# Side-chain requirements of a nanobody against a bacterial DUF427 protein

The site considered here, on a bacterial DUF427 domain-containing protein, sets a small group of nonpolar side chains among arginines, carboxylates and exposed backbone. A binder must cover the nonpolar surface while compensating the polar groups for the water they lose. None of what follows has been measured: every structure and outcome is a model's prediction.

Target sequence: MPRAIWNGRVIAESDDTVVVEGNHYFPRDAVRSEYLRASEKHTICVWKGRASYFSLQAEDERAEDAAWFYPKPFRPAARIGGRVAFGSGITIGE

Starting nanobody: QVQLVESGGGLVQVGGSLRLSCVVSGSFSSIYILGWYRQAPGKRREMVADILGDDYIYYAGSVKGRFTISRDNAKKTSYLQMNNVKPEDTGVYYCRLASRYDYWGQGTQVTVSS

A model of the two together, with the target as the first chain:
Amino acid sequence: MPRAIWNGRVIAESDDTVVVEGNHYFPRDAVRSEYLRASEKHTICVWKGRASYFSLQAEDERAEDAAWFYPKPFRPAARIGGRVAFGSGITIGE
Amino acid sequence: QVQLVESGGGLVQVGGSLRLSCVVSGSFSSIYILGWYRQAPGKRREMVADILGDDYIYYAGSVKGRFTISRDNAKKTSYLQMNNVKPEDTGVYYCRLASRYDYWGQGTQVTVSS
């Protein structure tokens, strides 16, 4: 079962991930929301669409813009719509 | 500094409706996640619904189509409209505001009776 691990914390866990370009996209309700914080960051991918971001926070530890999702992906990326992926500093374990 | 107070909980019959309110007070960033969570005894607190940034809204699969989250920025209030309630919706419902910091209310009990 894929798990996203950040600073020794399991922040997401699901058997229902989608892997795109080496990134595991977790269902939103598999992500432990207590670690998520709002971000204004957005990026544009020509085939996936516009990504929105979360920062991660636990006590004194923070990772700026370390998670992203595509709320309205373009059709080729429809399967990752609303799912959350994690960047560097987050380990995917089994 | 930020405080959240839930209200509107109580007893509701299966198939009925209930509206929860959460009044937010204090100073916080204009950028935040606003959401509702619930917890049944002995279980982990689970997400029910979130409003993100530009009104992107996520619902847990178990409530999608039955519950609606909304907000009134002028009143600094979040709402959770619960329709067609089921016994499994019983629990303590918490309002959450997450900006740089994470704020939670004290919770309001919802009990679904047959």

Numbering runs sequentially along each chain rather than following an antibody scheme. Each mutant is built from, and compared with, the best design so far, called the incumbent.

## 1. Y56E

Tyr56, in the binder's CDR2, rests against the target's Pro71 and Lys72. When Y56E modifies the binder, its predicted affinity falls. The mutant cannot be placed reliably, so its contacts are unknown. Glutamate might in principle pair with the lysine, but it probably makes a poor replacement for a flat ring lying against proline.

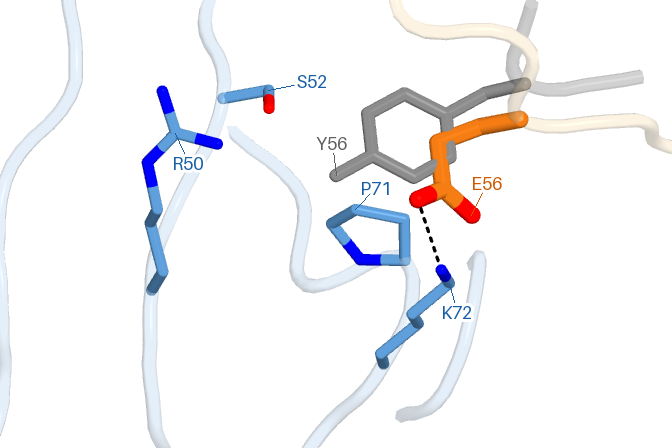
Y56E near the target's Arg50, Ser52, Pro71 and Lys72, with the old side chain in gray, the new one in orange and target residues in blue. The close-ups each come from a single predicted structure, whose polar contacts are dashed; the text counts only contacts that most of the models share.

## 2. Y58W

Tyr58, also in CDR2, lies against the target's Arg28, Phe69 and Gly82. Relative to the incumbent, Y58W is predicted to favor complex formation, and it is carried forward. Tryptophan keeps Arg28 and Phe69, reaches the target's Phe54 and hydrogen-bonds to the Gly82 backbone. The indole plausibly suits this spot because it combines a broad aromatic face with an NH donor. Nearby, the binder's Tyr56 exchanges Lys72 for Phe69.

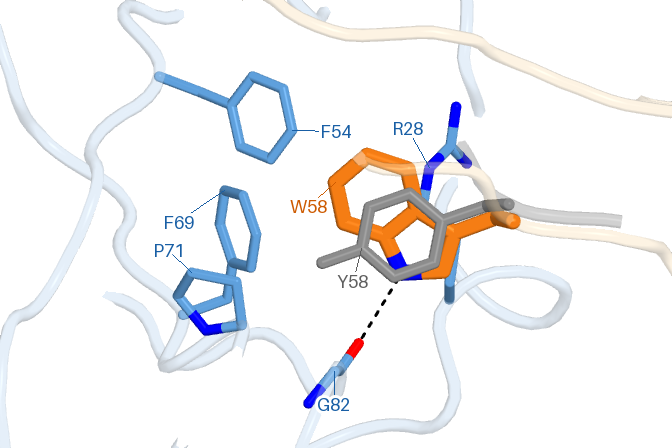
Y58W with the target's Arg28, Phe54, Phe69, Pro71 and Gly82.

## 3. Y101Q

Tyr101 of CDR3 only grazes the target's Arg37. In the computed comparison, Y101Q roughly matches the incumbent, which stays. Glutamine is just as peripheral, suggesting that the ring contributes little.

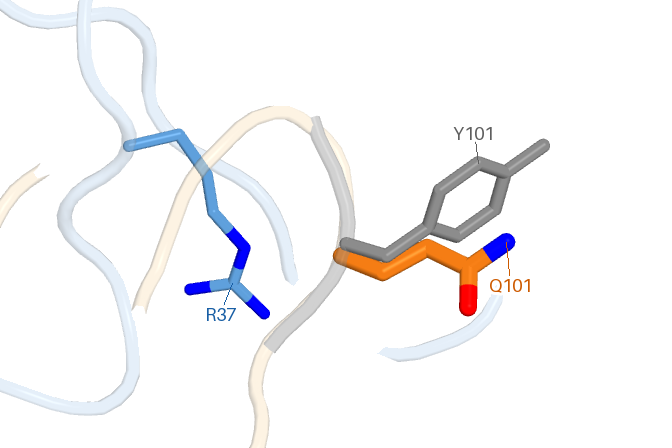
Y101Q beside the target's Arg37.

## 4. I33R, D54E and S99T

Ile33 of CDR1 nestles among the target's Leu36, Arg37, Ala38 and Phe54. Asp54 of CDR2 has no lasting contact, and Ser99 of CDR3 brushes the target's Arg37 and Ala38. Modelled with the target, the triple mutant is seemingly a far weaker binder. No dependable pose emerges. Forcing arginine into a largely nonpolar spot near another positive charge is a plausible cause, although this mutant cannot separate the three mutations.

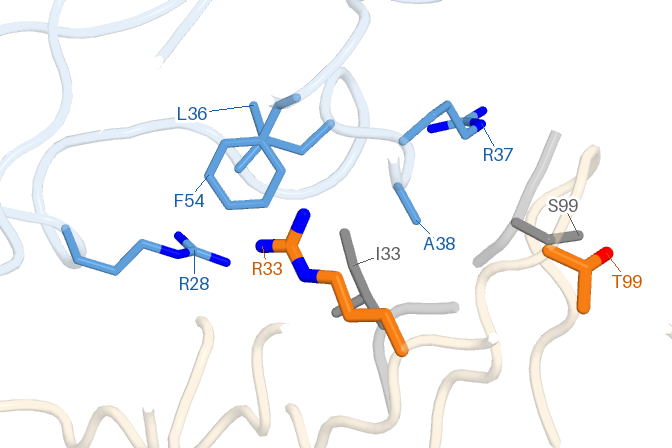
I33R and S99T, with the mutant laid onto the earlier design's pose, near the target's Arg28, Leu36, Arg37, Ala38 and Phe54.

## 5. I31V

Ile31 of CDR1 touches the target's Ala38 and Glu40. One would expect the I31V mutant to bind about as tightly as the incumbent, and it is not adopted. Valine keeps Glu40 but releases Ala38, whose backbone now hydrogen-bonds to that of the binder's Ser99. This position appears to tolerate a shorter branched side chain.

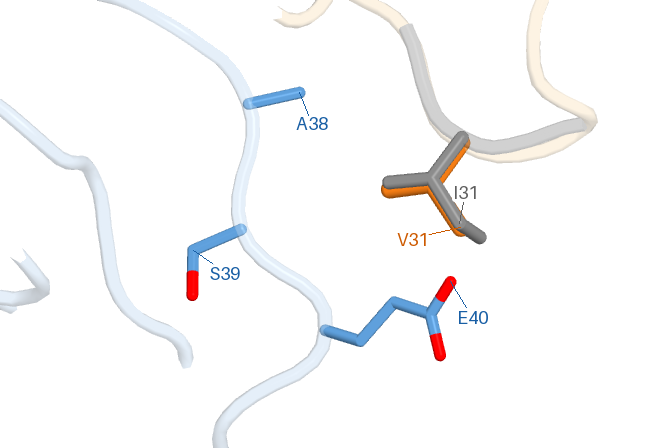
I31V with the target's Ala38, Ser39 and Glu40.

## 6. S99T

Ser99 of CDR3 makes only glancing contact with the target's Arg37 and Ala38. With S99T alone, predicted affinity rises, and the mutant becomes the incumbent. Thr99 forms a backbone-to-backbone hydrogen bond with Ala38, while the binder's Leu52 leaves the target's Phe54. Threonine's branching may steady an extended loop conformation suited to this pairing. The same bond appears in mutant 5 without benefit, however, so it is probably not the whole explanation.

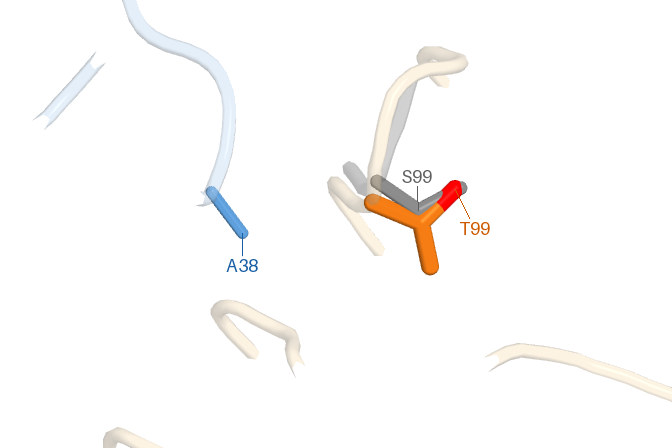
S99T beside the target's Ala38.

## 7. W58N

Trp58 of CDR2 spans the target's Arg28, Phe54 and Phe69 and bonds to the Gly82 backbone. In the model, W58N disfavors complex formation relative to the incumbent. Asparagine retains only Arg28. The binder's Tyr56 takes over the bond to Gly82 and its Leu52 returns to Phe54, but these adjustments apparently cannot replace the indole's coverage of both phenylalanines.

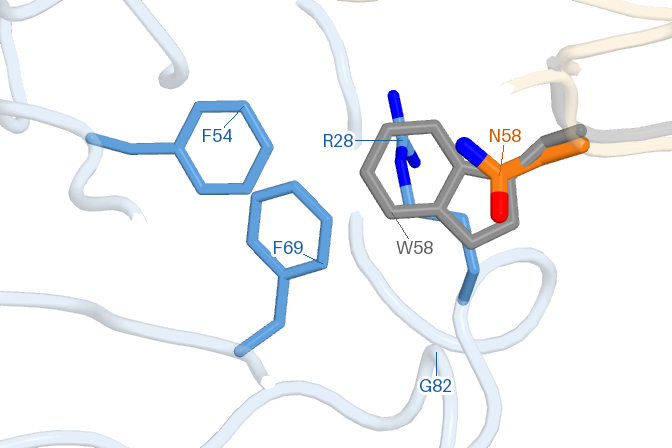
W58N with the target's Arg28, Phe54, Phe69 and Gly82.

## 8. Y56F

Tyr56 of CDR2 now lies on the target's Phe69 and Pro71. The predicted standing of Y56F is about level with the incumbent, so tyrosine remains. Phenylalanine preserves both contacts and also touches the target's Gly82. Together with Y56E, this suggests that the ring matters and the hydroxyl is dispensable.

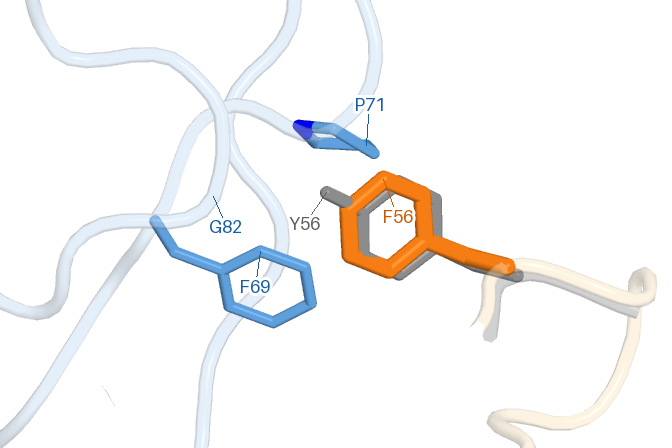
Y56F with the target's Phe69, Pro71 and Gly82.

## 9. D50V

Asp50 of CDR2 forms a salt bridge with the target's Arg28. In the modelled complex, the D50V mutant appears to be a weaker binder. Valine finds no stable partner, and the binder's Trp58 trades the target's Phe69 for Leu36 and Val84. The carboxylate probably both compensates Arg28 and helps organize the packing around it, which added nonpolar contact does not make up for.

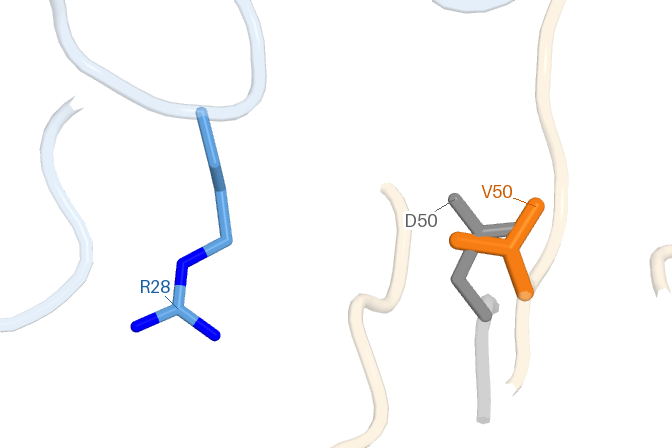
D50V beside the target's Arg28.

## 10. D102M

Asp102 of CDR3 lies against the target's Arg37 and forms a salt bridge with it. One would expect the D102M mutant to bind more weakly than the incumbent. Methionine touches Arg37 and the target's Glu34 but offers no countercharge, and the binder's Arg96 loses its hydrogen bond to the target's Leu36 backbone. Packing alone seems a poor substitute for the ion pair.

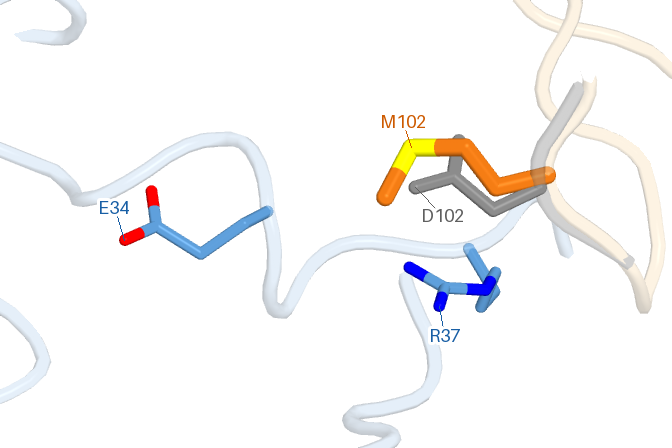
D102M with the target's Glu34 and Arg37.

## 11. R96K

Arg96 of CDR3 hydrogen-bonds to the target's backbone at Ser33 and Leu36, despite sitting near the like charges of the target's Arg28 and Arg37. Through R96K, predicted affinity falls sharply. Lysine holds only the Ser33 bond, and the backbone bonds from the binder's Trp58 and Thr99 also disappear. Since the charge is conserved, the likely difference is geometry: a planar guanidinium can bridge separate carbonyls more readily than a compact ammonium group.

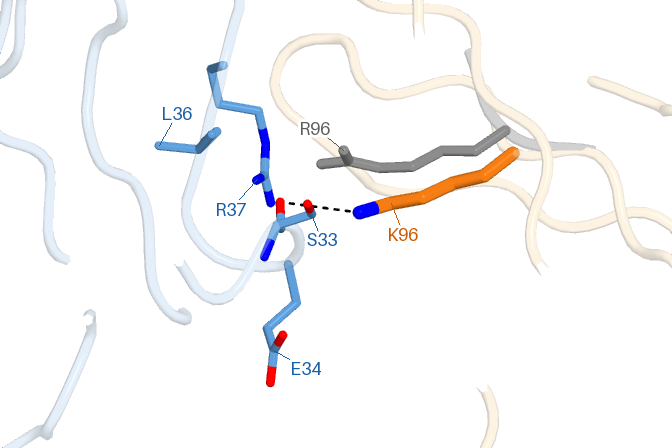
R96K with the target's Ser33, Glu34, Leu36 and Arg37.

## 12. W58A, R96F and A98S

In CDR2, Trp58 meets the target's Arg28, Phe54, Phe69 and Gly82. In CDR3, Arg96 bridges the target's Ser33 and Leu36, which Ala98 skims along with Ala38. Relative to the incumbent, these mutations are predicted to disfavor complex formation strongly. The model finds no trustworthy arrangement. Removing both indole and guanidinium is consistent with mutants 7 and 11, but the share of each mutation is unknown.

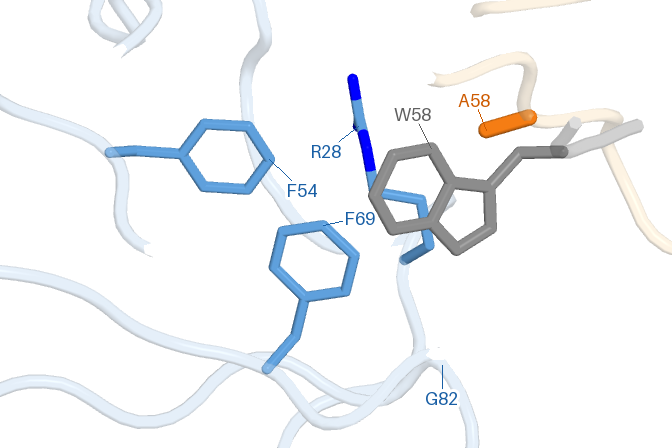
W58A with the target's Arg28, Phe54, Phe69 and Gly82.

## 13. W58L

Trp58 of CDR2 covers the target's Arg28, Phe54 and Phe69 and donates a hydrogen bond to Gly82. By computation, W58L underperforms the incumbent. Like asparagine, leucine reaches only Arg28, although the binder's Tyr56 gains a bond to the target's Pro71 backbone. Hydrophobicity alone thus seems insufficient without the reach of a large ring.

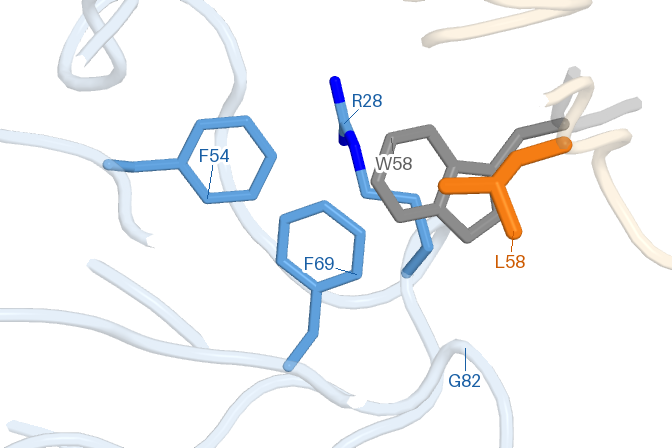
W58L with the target's Arg28, Phe54, Phe69 and Gly82.

## 14. F28Y

Phe28, in the binder's CDR1, has no persistent contact with the target. Modelled in complex, the F28Y mutant is seemingly a stronger binder, and it becomes the incumbent. Tyrosine also stays clear of the target, and the binder's framework Tyr37 loses its hydrogen bond to the target's Ser33. The contacts do not explain the gain.

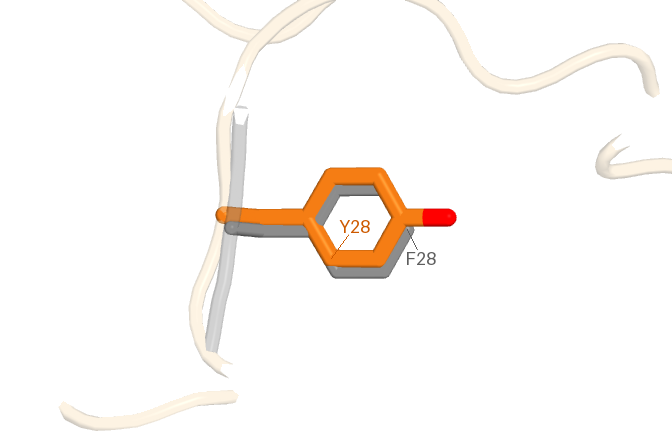
F28Y, with no target residue close enough to be drawn.

## 15. I31V, D55G and Y101D

Ile31 of CDR1 now lies along the target's Ala38, Ser39 and Glu40. Asp55 of CDR2 has no regular partner, and Tyr101 of CDR3 grazes the target's Arg37. One would expect this mutant to bind more tightly than the incumbent, and all three mutations are kept. The contacts are essentially unchanged and leave the gain unexplained. Glycine might ease the CDR2 turn, or Asp101 might attract Arg37 from a distance. Neither is tested alone, and I31V by itself was neutral in an earlier background.

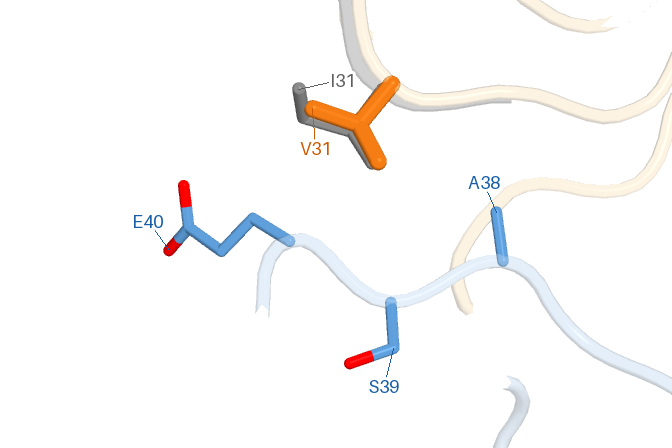
I31V with the target's Ala38, Ser39 and Glu40.

## 16. I33T

Ile33 of CDR1 fits against the target's Leu36, Arg37, Ala38 and Phe54. Once I33T is introduced, predicted affinity drops steeply. Threonine sustains none of these contacts, and the binder's Val31 also comes away from the target. Both side chains branch near the backbone, so isoleucine's greater nonpolar bulk is probably what seats CDR1.

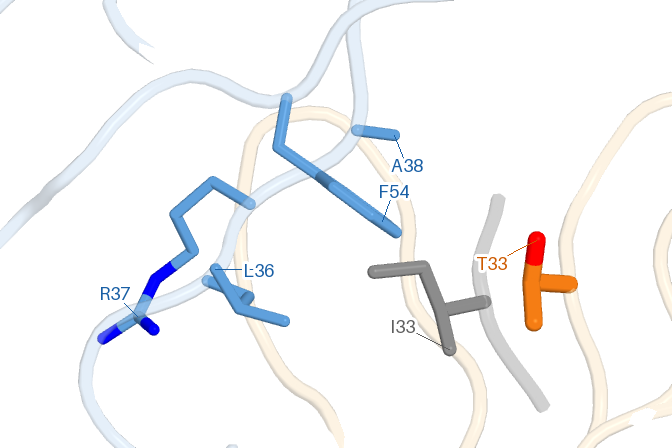
I33T with the target's Leu36, Arg37, Ala38 and Phe54.

## 17. Y32H, D101E and D102Y

Tyr32 of CDR1 brushes the target's Ala38. In CDR3, Asp101 grazes the target's Arg37, while Asp102 forms a salt bridge with it. Relative to the incumbent, this combination is predicted to disfavor complex formation. His32 and Glu101 remain marginal, Tyr102 touches Arg37 without pairing its charge, and the binder's Ile33 slips off the target's Leu36 and Arg37. The lost salt bridge is a likely contributor, given D102M, but it is not isolated here.

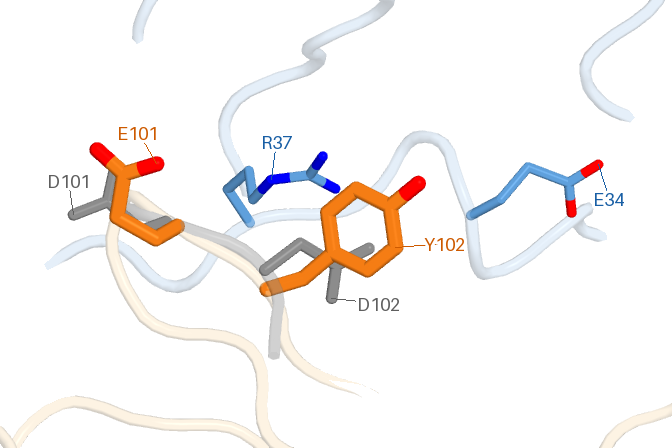
D102Y and D101E with the target's Glu34 and Arg37.

## The resulting design and the demands of the site

The best design is mutant 15, which carries F28Y, I31V, D55G, Y58W, S99T and Y101D. It is predicted to bind far better than the starting nanobody, and its interface is modelled with confidence.

Final sequence: QVQLVESGGGLVQVGGSLRLSCVVSGSYSSVYILGWYRQAPGKRREMVADILGDGYIWYAGSVKGRFTISRDNAKKTSYLQMNNVKPEDTGVYYCRLATRDDYWGQGTQVTVSS

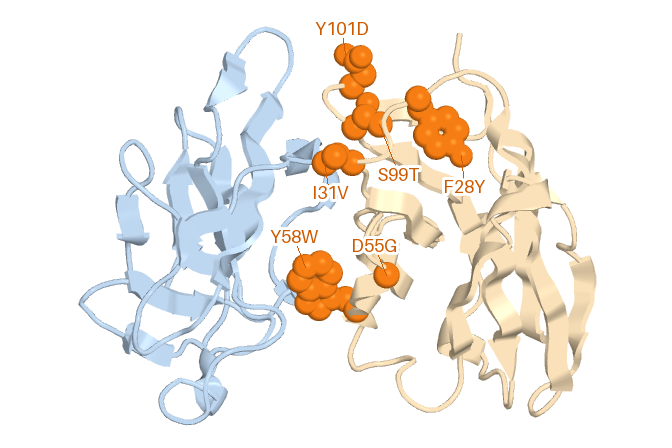
The whole final complex, with the target in pale blue, the binder in pale orange and side chains that differ from the start as orange spheres.

The predictions favor a binder that covers the target's nonpolar surface with side chains of sufficient size: Ile33 against Leu36, Ala38 and Phe54, Trp58 across Phe54 and Phe69, and a tyrosine or phenylalanine at position 56 on Pro71. Around this core, they favor the binder's Asp50 and Asp102 opposite the target's Arg28 and Arg37, and its Arg96 and Thr99 bonding to the target's backbone. Binder positions 31 and 101 appear more permissive, while the benefits of Tyr28 and of the mutations in mutant 15 lack a clear structural explanation.

On the same predicted evidence, a design should avoid a small polar residue at binder position 33, and probably a charged one, as well as replacing the rings at 56 and 58 with nonaromatic side chains. It should also avoid neutralizing either salt-bridging aspartate, or treating lysine as equivalent to arginine at 96.